Nanobody changes against the dinitrogenase iron-molybdenum cofactor biosynthesis domain protein of Candidatus Methanomassiliicoccus intestinalis

The target is a dinitrogenase iron-molybdenum cofactor biosynthesis domain-containing protein from Candidatus Methanomassiliicoccus intestinalis.

Target sequence: MKLCVSAEDPELESLVAEEFGHADYFIIYDSETREWNAYPNEATISAEGSGIMAAEQVVKLGPEVVLTGFVGPHGKKILEDAGIKLVFDEDGTVRSSIDRWLKKQ

Starting nanobody, numbered sequentially along the chain: QVQLVESGGGLVQAGGSLRLSCAASGADLSDFFMTWFRQAPGKEREFVAAVGPDASDTTYLPSVKGRFTISRDNAKNTVYLQMSSLKPEDTAVYYCGGLPLGAEDYPVVEFYWGQGTQVTVSS

In silico complex, binder last:
Amino acid sequence: MKLCVSAEDPELESLVAEEFGHADYFIIYDSETREWNAYPNEATISAEGSGIMAAEQVVKLGPEVVLTGFVGPHGKKILEDAGIKLVFDEDGTVRSSIDRWLKKQ
Amino acid sequence: QVQLVESGGGLVQAGGSLRLSCAASGADLSDFFMTWFRQAPGKEREFVAAVGPDASDTTYLPSVKGRFTISRDNAKNTVYLQMSSLKPEDTAVYYCGGLPLGAEDYPVVEFYWGQGTQVTVSS
């Protein structure tokens, strides 16, 4: 399964970013291989613009699930229209958020 | 080494049109997520448009939708922004950006930026 976590820094020990559209990185994690990459989010603009760009970028990366604190309405629509599952109110480290969610599956 | 170079900016009257170009060297853009951003003096950089590797897969800032068209020509390794019905509030430096979606650097993928081209819309 391919997961996306909004992150403050580019490592699994980084904190989950609360706001999806303003995350500094998106960590793409494959739960089968345990391989991952960090993709920069260069959108440092208003929530409307950043949420759209961030969501479109994440859709292209092809995750099945997004783990984040919250996501703005435009980003949420884009992600949901692409069939991506959204998991809100995640915090702690990227690794801990991934582990917590995978244990529930 | 990936370089993005914007061109096509200039001075235009309100209601006019411009086509911006973003030419790449050092990489094949065919697997890139490509973007246009803009920044007016004293304002934050603002997302304008994006296109994925599939040229039909486009996204726009709502205030430019219907007026601007992003496109790509992979044979020329170039991305375009066709701007029409230009307004004074479209005045900004326009930046091309690119993110490789395929073969990326480990573990952190690099986002590439051009140096920008000025667009000025007079009333």

Every structure and every outcome described here is computed; none comes from a binding measurement.

Round 1 changes T35R + E110T + F111W in the starting nanobody. Set against that design, the trio is predicted to underperform it by a large margin, so the start remains the best design so far. Thr35 is in CDR1 and makes only slight contact with target Met53; Glu110, in CDR3, just grazes target Pro40. Phe111, also in CDR3, does more, resting against target Glu42 and Met53. With the changes in place the model finds no reliable placement for the binder, so no new contacts can be read. The bulkier Trp111 may not fit where Phe111 did, but three changes came together and none can be singled out.

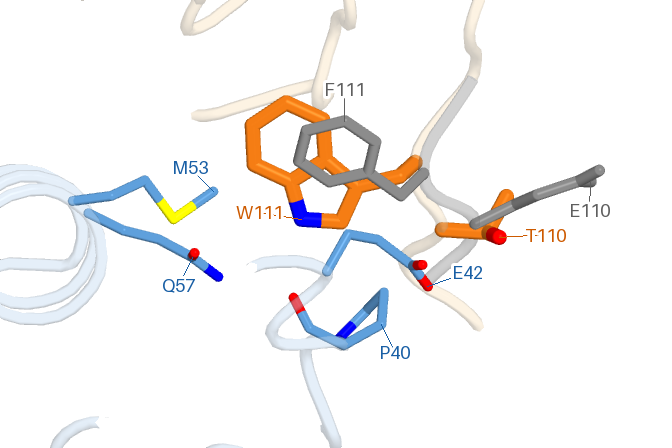
Close-up of F111W and E110T laid onto the earlier design's pose, with old side chains gray, new ones orange and target residues Pro40, Glu42, Met53 and Gln57 blue. The close-ups each come from a single predicted structure, whose polar contacts are dashed; the text goes by what most predictions agree on, which may be fewer bonds.

Round 2 changes V108W + V109L + F111K, all in CDR3. Together they seem to hurt predicted binding badly, and the start is kept. Val108 touches target Pro10. Val109 lies against target Tyr39 while its backbone pairs with that of target Ala38, and Phe111 covers Glu42 and Met53. None of these contacts can be followed into the variant, whose modelled placement is unreliable. One plausible factor is Lys111, which puts a charge where a greasy ring had touched Met53, though the other two changes may matter as much.

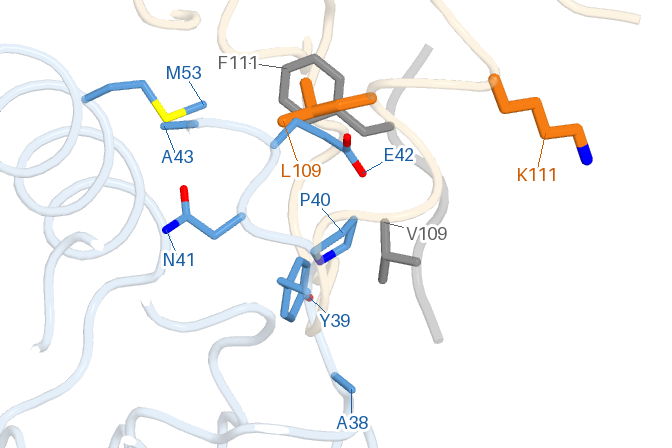
Close-up of V109L and F111K laid onto the earlier design's pose, with target residues Ala38, Tyr39, Pro40, Asn41, Glu42, Ala43 and Met53.

Round 3 makes one change, L101I, in CDR3. The modelled complex suggests that it loosens binding greatly versus the best design so far, which therefore stands. Leu101 sits against target Lys60 and Leu61, on a helix. Isoleucine is equally greasy and about the same size, but it branches closer to the backbone, and that difference in shape may spoil the fit. The contacts alone do not explain so large a predicted drop, and the variant has no dependable pose to consult.

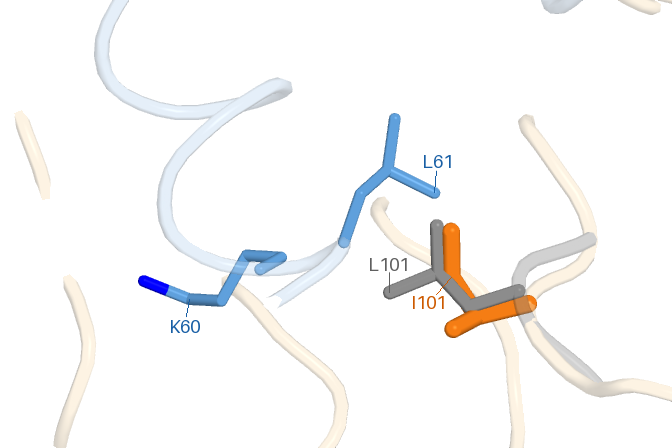
Close-up of L101I laid onto the earlier design's pose, with target residues Lys60 and Leu61.

Round 4 tries E104K, again in CDR3. Against the best design so far it is predicted to underperform, and it is not carried forward. Glu104 lies alongside target Asn37, on a strand. The change swaps a negative side chain for a positive one, which may disturb this part of the loop. Asn37 is uncharged, however, so its contact with Glu104 gives no clear reason for the loss, and the model does not place the variant with confidence.

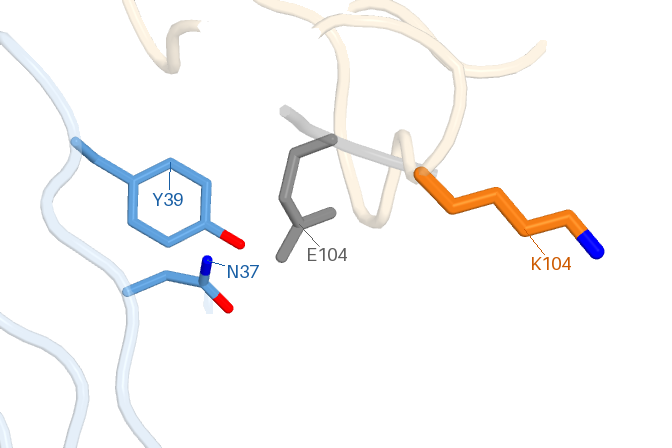
Close-up of E104K laid onto the earlier design's pose, with target residues Asn37 and Tyr39.

Round 5 combines L101K + V109I + F111R in CDR3. The set seems to hurt predicted binding severely, leaving the start in place. Before the changes, Leu101 touches Lys60 and Leu61, Val109 covers Tyr39 and pairs by backbone with Ala38, and Phe111 meets Glu42 and Met53. Lys101 would bring a positive charge toward the target's own Lys60, a likely source of repulsion. That is only one candidate among three changes, and the result says nothing about V109I by itself.

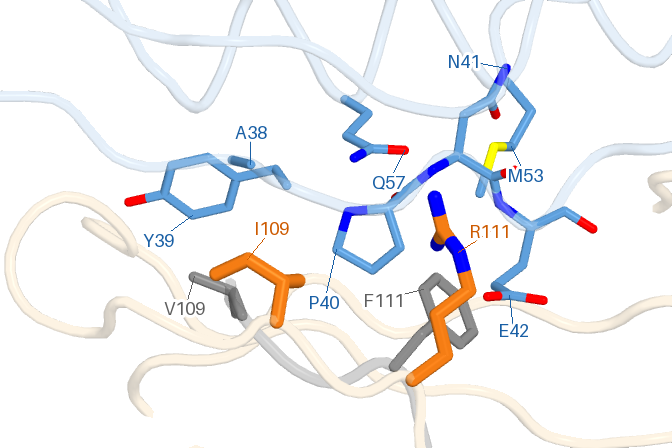
Close-up of F111R and V109I laid onto the earlier design's pose, with target residues Ala38, Tyr39, Pro40, Asn41, Glu42, Met53 and Gln57.

Round 6 turns to CDR1 with F33T. The modelled complex suggests looser binding than in the best design so far, and the change is dropped. Phe33 spreads over target Met53, Glu56, Gln57 and Lys60, all on helices. Threonine is much smaller and has no ring, so it probably cannot cover the same surface. The variant's own pose is too uncertain to show what replaces those contacts.

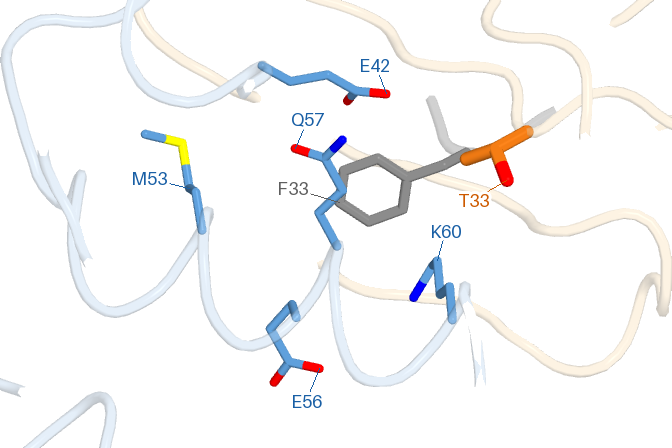
Close-up of F33T, with target residues Glu42, Met53, Glu56, Gln57 and Lys60.

Round 7 places a different side chain at the same position, F33Y. This variant is predicted to underperform the best design so far by a wide margin, and Phe33 stays. Tyrosine keeps the aromatic ring that threonine lacked but adds a polar hydroxyl. That extra group may be poorly accommodated among Met53, Glu56, Gln57 and Lys60. Why so small an addition should be predicted to cost more than losing the ring is not something the contacts reveal.

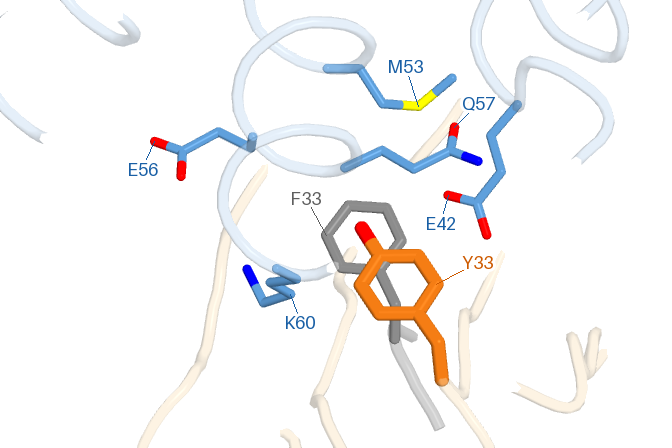
Close-up of F33Y, with target residues Glu42, Met53, Glu56, Gln57 and Lys60.

Round 8 changes P100I, in CDR3. It seems to hurt predicted binding heavily, so Pro100 is retained. This proline has only a glancing contact with target Tyr39, and lost contact is therefore a weak explanation. Proline is unusually rigid, and replacing it may let the loop take another shape. That remains a guess, since the variant yields no trustworthy pose.

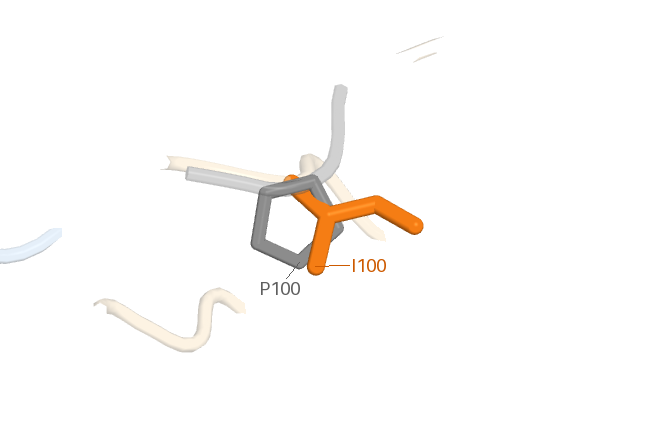
Close-up of P100I laid onto the earlier design's pose, with no target residue close enough to be drawn.

Round 9 joins L99Y + L101I + E104K, all in CDR3. The modelled complex suggests that the trio tightens binding versus the best design so far, and all three changes are carried forward. Leu99 had touched target Tyr39, Pro40 and Gln57; Tyr99 lies against Tyr39 and Glu42 and hydrogen-bonds to Gln57. Ile101 now meets Tyr39 instead of Lys60 and Leu61, while Lys104 has no steady contact with the target. Elsewhere, Thr35 gains a hydrogen bond to Glu42, Phe37 reaches Ser46, and Thr59 trades its packing on Glu56 for a hydrogen bond to Lys60. Phe33 no longer touches Gln57. Tyrosine can offer both a ring and a polar group, which may suit this mixed surface. L101I and E104K were each predicted to be harmful alone in the start, but L99Y was not tried alone, so the gain belongs to the combination.

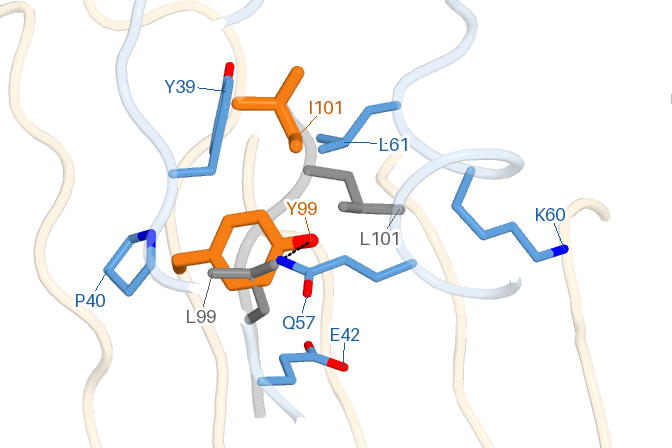
Close-up of L99Y and L101I, with target residues Tyr39, Pro40, Glu42, Gln57, Lys60 and Leu61.

Round 10 makes the single change V109I in CDR3. It is predicted to outperform the best design so far and becomes part of it. Val109 already lies along the target strand at Asn37, Ala38, Tyr39 and Pro40, and its backbone pairs with that of Ala38. Ile109 keeps every one of these contacts. Isoleucine is slightly larger and just as greasy, so it may simply fill the same space better.

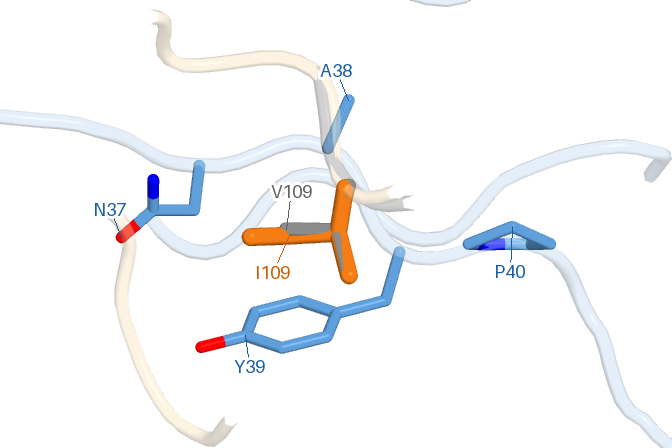
Close-up of V109I, with target residues Asn37, Ala38, Tyr39 and Pro40.

Round 11 changes Y99H + I101G + I109W within CDR3. Together they seem to hurt predicted binding badly, and the best design so far is unchanged. Tyr99 had packed on Tyr39 and Glu42 and bonded to Gln57; Ile101 had only light contact with Tyr39 and Leu61; Ile109 had covered the strand from Asn37 to Pro40. Tryptophan may be too bulky for the place isoleucine fills, but the three effects cannot be separated, and the variant's placement is unresolved.

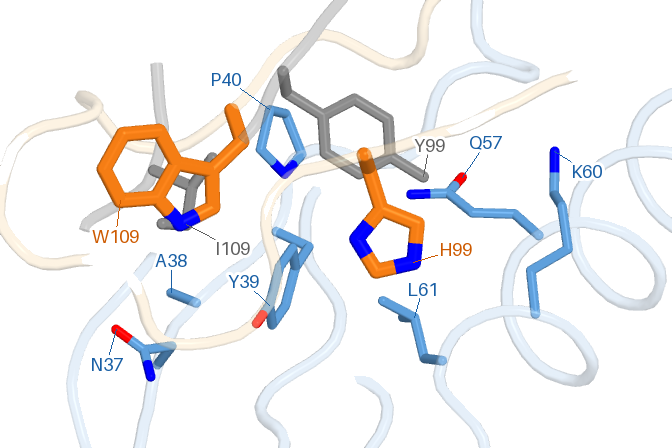
Close-up of I109W and Y99H, with target residues Asn37, Ala38, Tyr39, Pro40, Gln57, Lys60 and Leu61.

Round 12 isolates position 99 with Y99I. The modelled complex suggests much looser binding than in the best design so far, so Tyr99 is kept. Isoleucine is greasy but has neither a ring nor a polar group. It cannot make the side-chain hydrogen bond that tyrosine makes to Gln57, and this may be part of the predicted loss. No reliable new pose shows what else shifts.

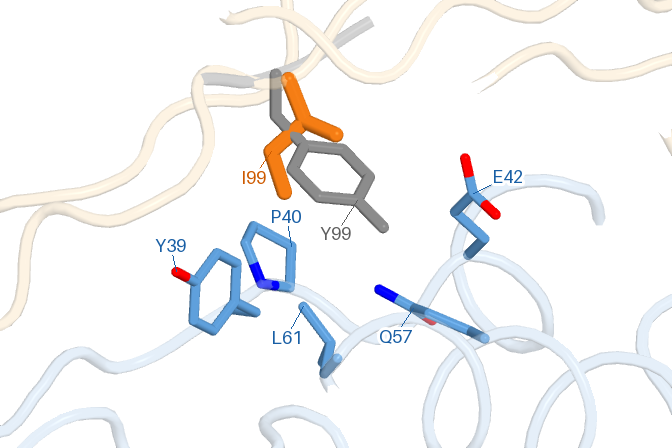
Close-up of Y99I laid onto the earlier design's pose, with target residues Tyr39, Pro40, Glu42, Gln57 and Leu61.

Round 13 changes F33L + I101L + I109R, spanning CDR1 and CDR3. The set is predicted to underperform the best design so far and is set aside. Here the model moves the binder to a different site. Phe33 had touched Glu42 and Lys60, whereas Leu33 meets target Ile52, His74 and Ile78. Leu101 sits on Ile78 and Asp81, and Arg109 forms a salt bridge with Asp81 and packs on Ala82. Arginine's charge probably suits Asp81 better than the strand that Ile109 covered, but which change drives the move is unknown.

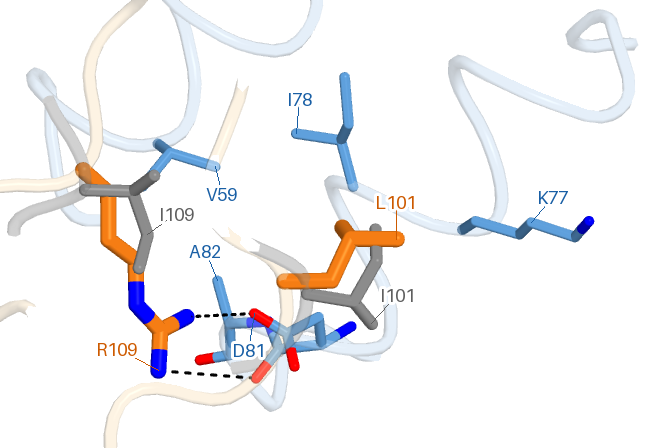
Close-up of I109R and I101L, with the old binder laid onto the new pose and target residues Val59, Lys77, Ile78, Asp81 and Ala82.

Round 14 changes P107E, in CDR3. It seems to hurt predicted binding greatly, and Pro107 remains. The proline rests on target Trp36, while its backbone hydrogen-bonds to Asn37 and pairs with the backbone of Ala38. Glutamate brings a negative charge beside the largely greasy Trp36, a plausible mismatch. Whether the backbone bonds survive cannot be told, because the model gives no firm placement.

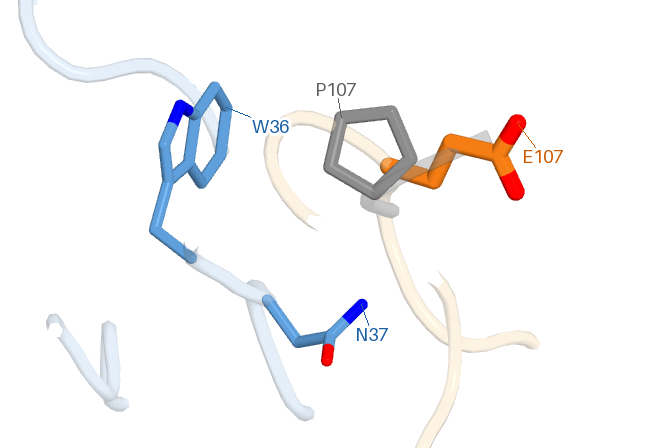
Close-up of P107E laid onto the earlier design's pose, with target residues Trp36 and Asn37.

Round 15 returns to CDR1 with T35H. The modelled complex suggests tighter binding than in the best design so far, and His35 is carried forward. Thr35 had a hydrogen bond to Glu42; His35 keeps one and also packs on that residue, probably because its side chain is larger. Tyr99 gains a hydrogen bond to Glu42 as well, Arg45 pairs by backbone with Ala47, and the backbone of Ile101 bonds to Tyr39. In exchange, the Gly102 backbone bond to Tyr39 and Phe111's packing on Glu42 disappear.

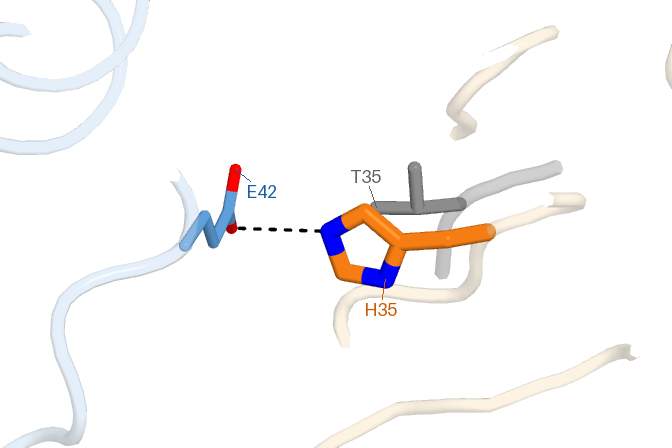
Close-up of T35H, with target residue Glu42.

Round 16 changes P107N, at the CDR3 position beside Trp36. It is predicted to match the best design so far, with no clear gain, so Pro107 stays. Asn107 still packs on Trp36 and keeps the backbone bonds to Asn37 and Ala38. Nearby, Gly102 and Tyr106 gain backbone hydrogen bonds to Tyr39 and Asn37, while Ile101 loses its own to Tyr39. Asparagine is polar but uncharged, which may be why it is tolerated here.

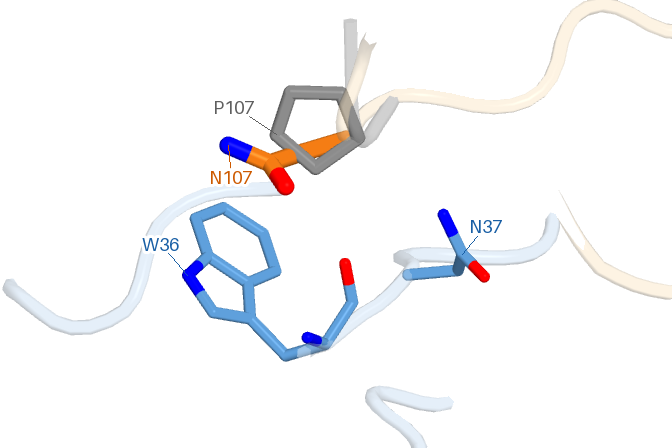
Close-up of P107N, with target residues Trp36 and Asn37.

The overall best is the design from round 15, which carries T35H + L99Y + L101I + E104K + V109I and is predicted to be far better than the start.

Final design: QVQLVESGGGLVQAGGSLRLSCAASGADLSDFFMHWFRQAPGKEREFVAAVGPDASDTTYLPSVKGRFTISRDNAKNTVYLQMSSLKPEDTAVYYCGGYPIGAKDYPVIEFYWGQGTQVTVSS

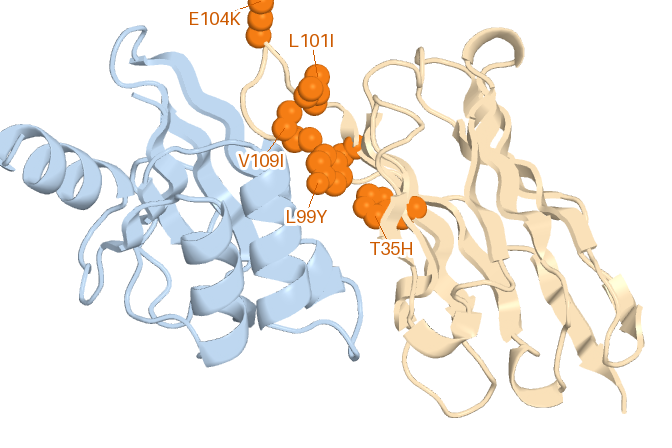
The whole final complex, with the target pale blue, the binder pale orange and the side chains that differ from the start shown as orange spheres.

Taken together, the predictions favor a binder whose CDR3 runs along the target strand from Trp36 to Pro40 while other side chains reach Glu42 and the helix bearing Gln57 and Lys60. Position 109 wants a mid-sized greasy side chain: isoleucine is favored over valine, while leucine, tryptophan and arginine appear only in losing combinations. Position 107 accepts proline or asparagine against Trp36, but not glutamate. Position 99 favors tyrosine, which can pack and hydrogen-bond; isoleucine there is predicted to be much worse, and histidine fared badly in company.

In CDR1, position 35 favors histidine, which both packs on and bonds to Glu42. Position 33 is best left as phenylalanine, since threonine and tyrosine are each predicted to lose binding. Phe111 is also worth keeping, with the caution that tryptophan, lysine and arginine were tried there only alongside other changes. Pro100 deserves the same care despite its slight contact.

Positions 101 and 104 depend on their surroundings. Isoleucine and lysine are predicted to hurt there singly in the start, yet both belong to the best design, so neither should be judged apart from Tyr99. One loose end is the binder's Glu46, which sits near target Glu48 with the same charge and was never varied. What the predictions advise avoiding is charge beside Trp36, and, with less certainty, charge or extra bulk along the strand.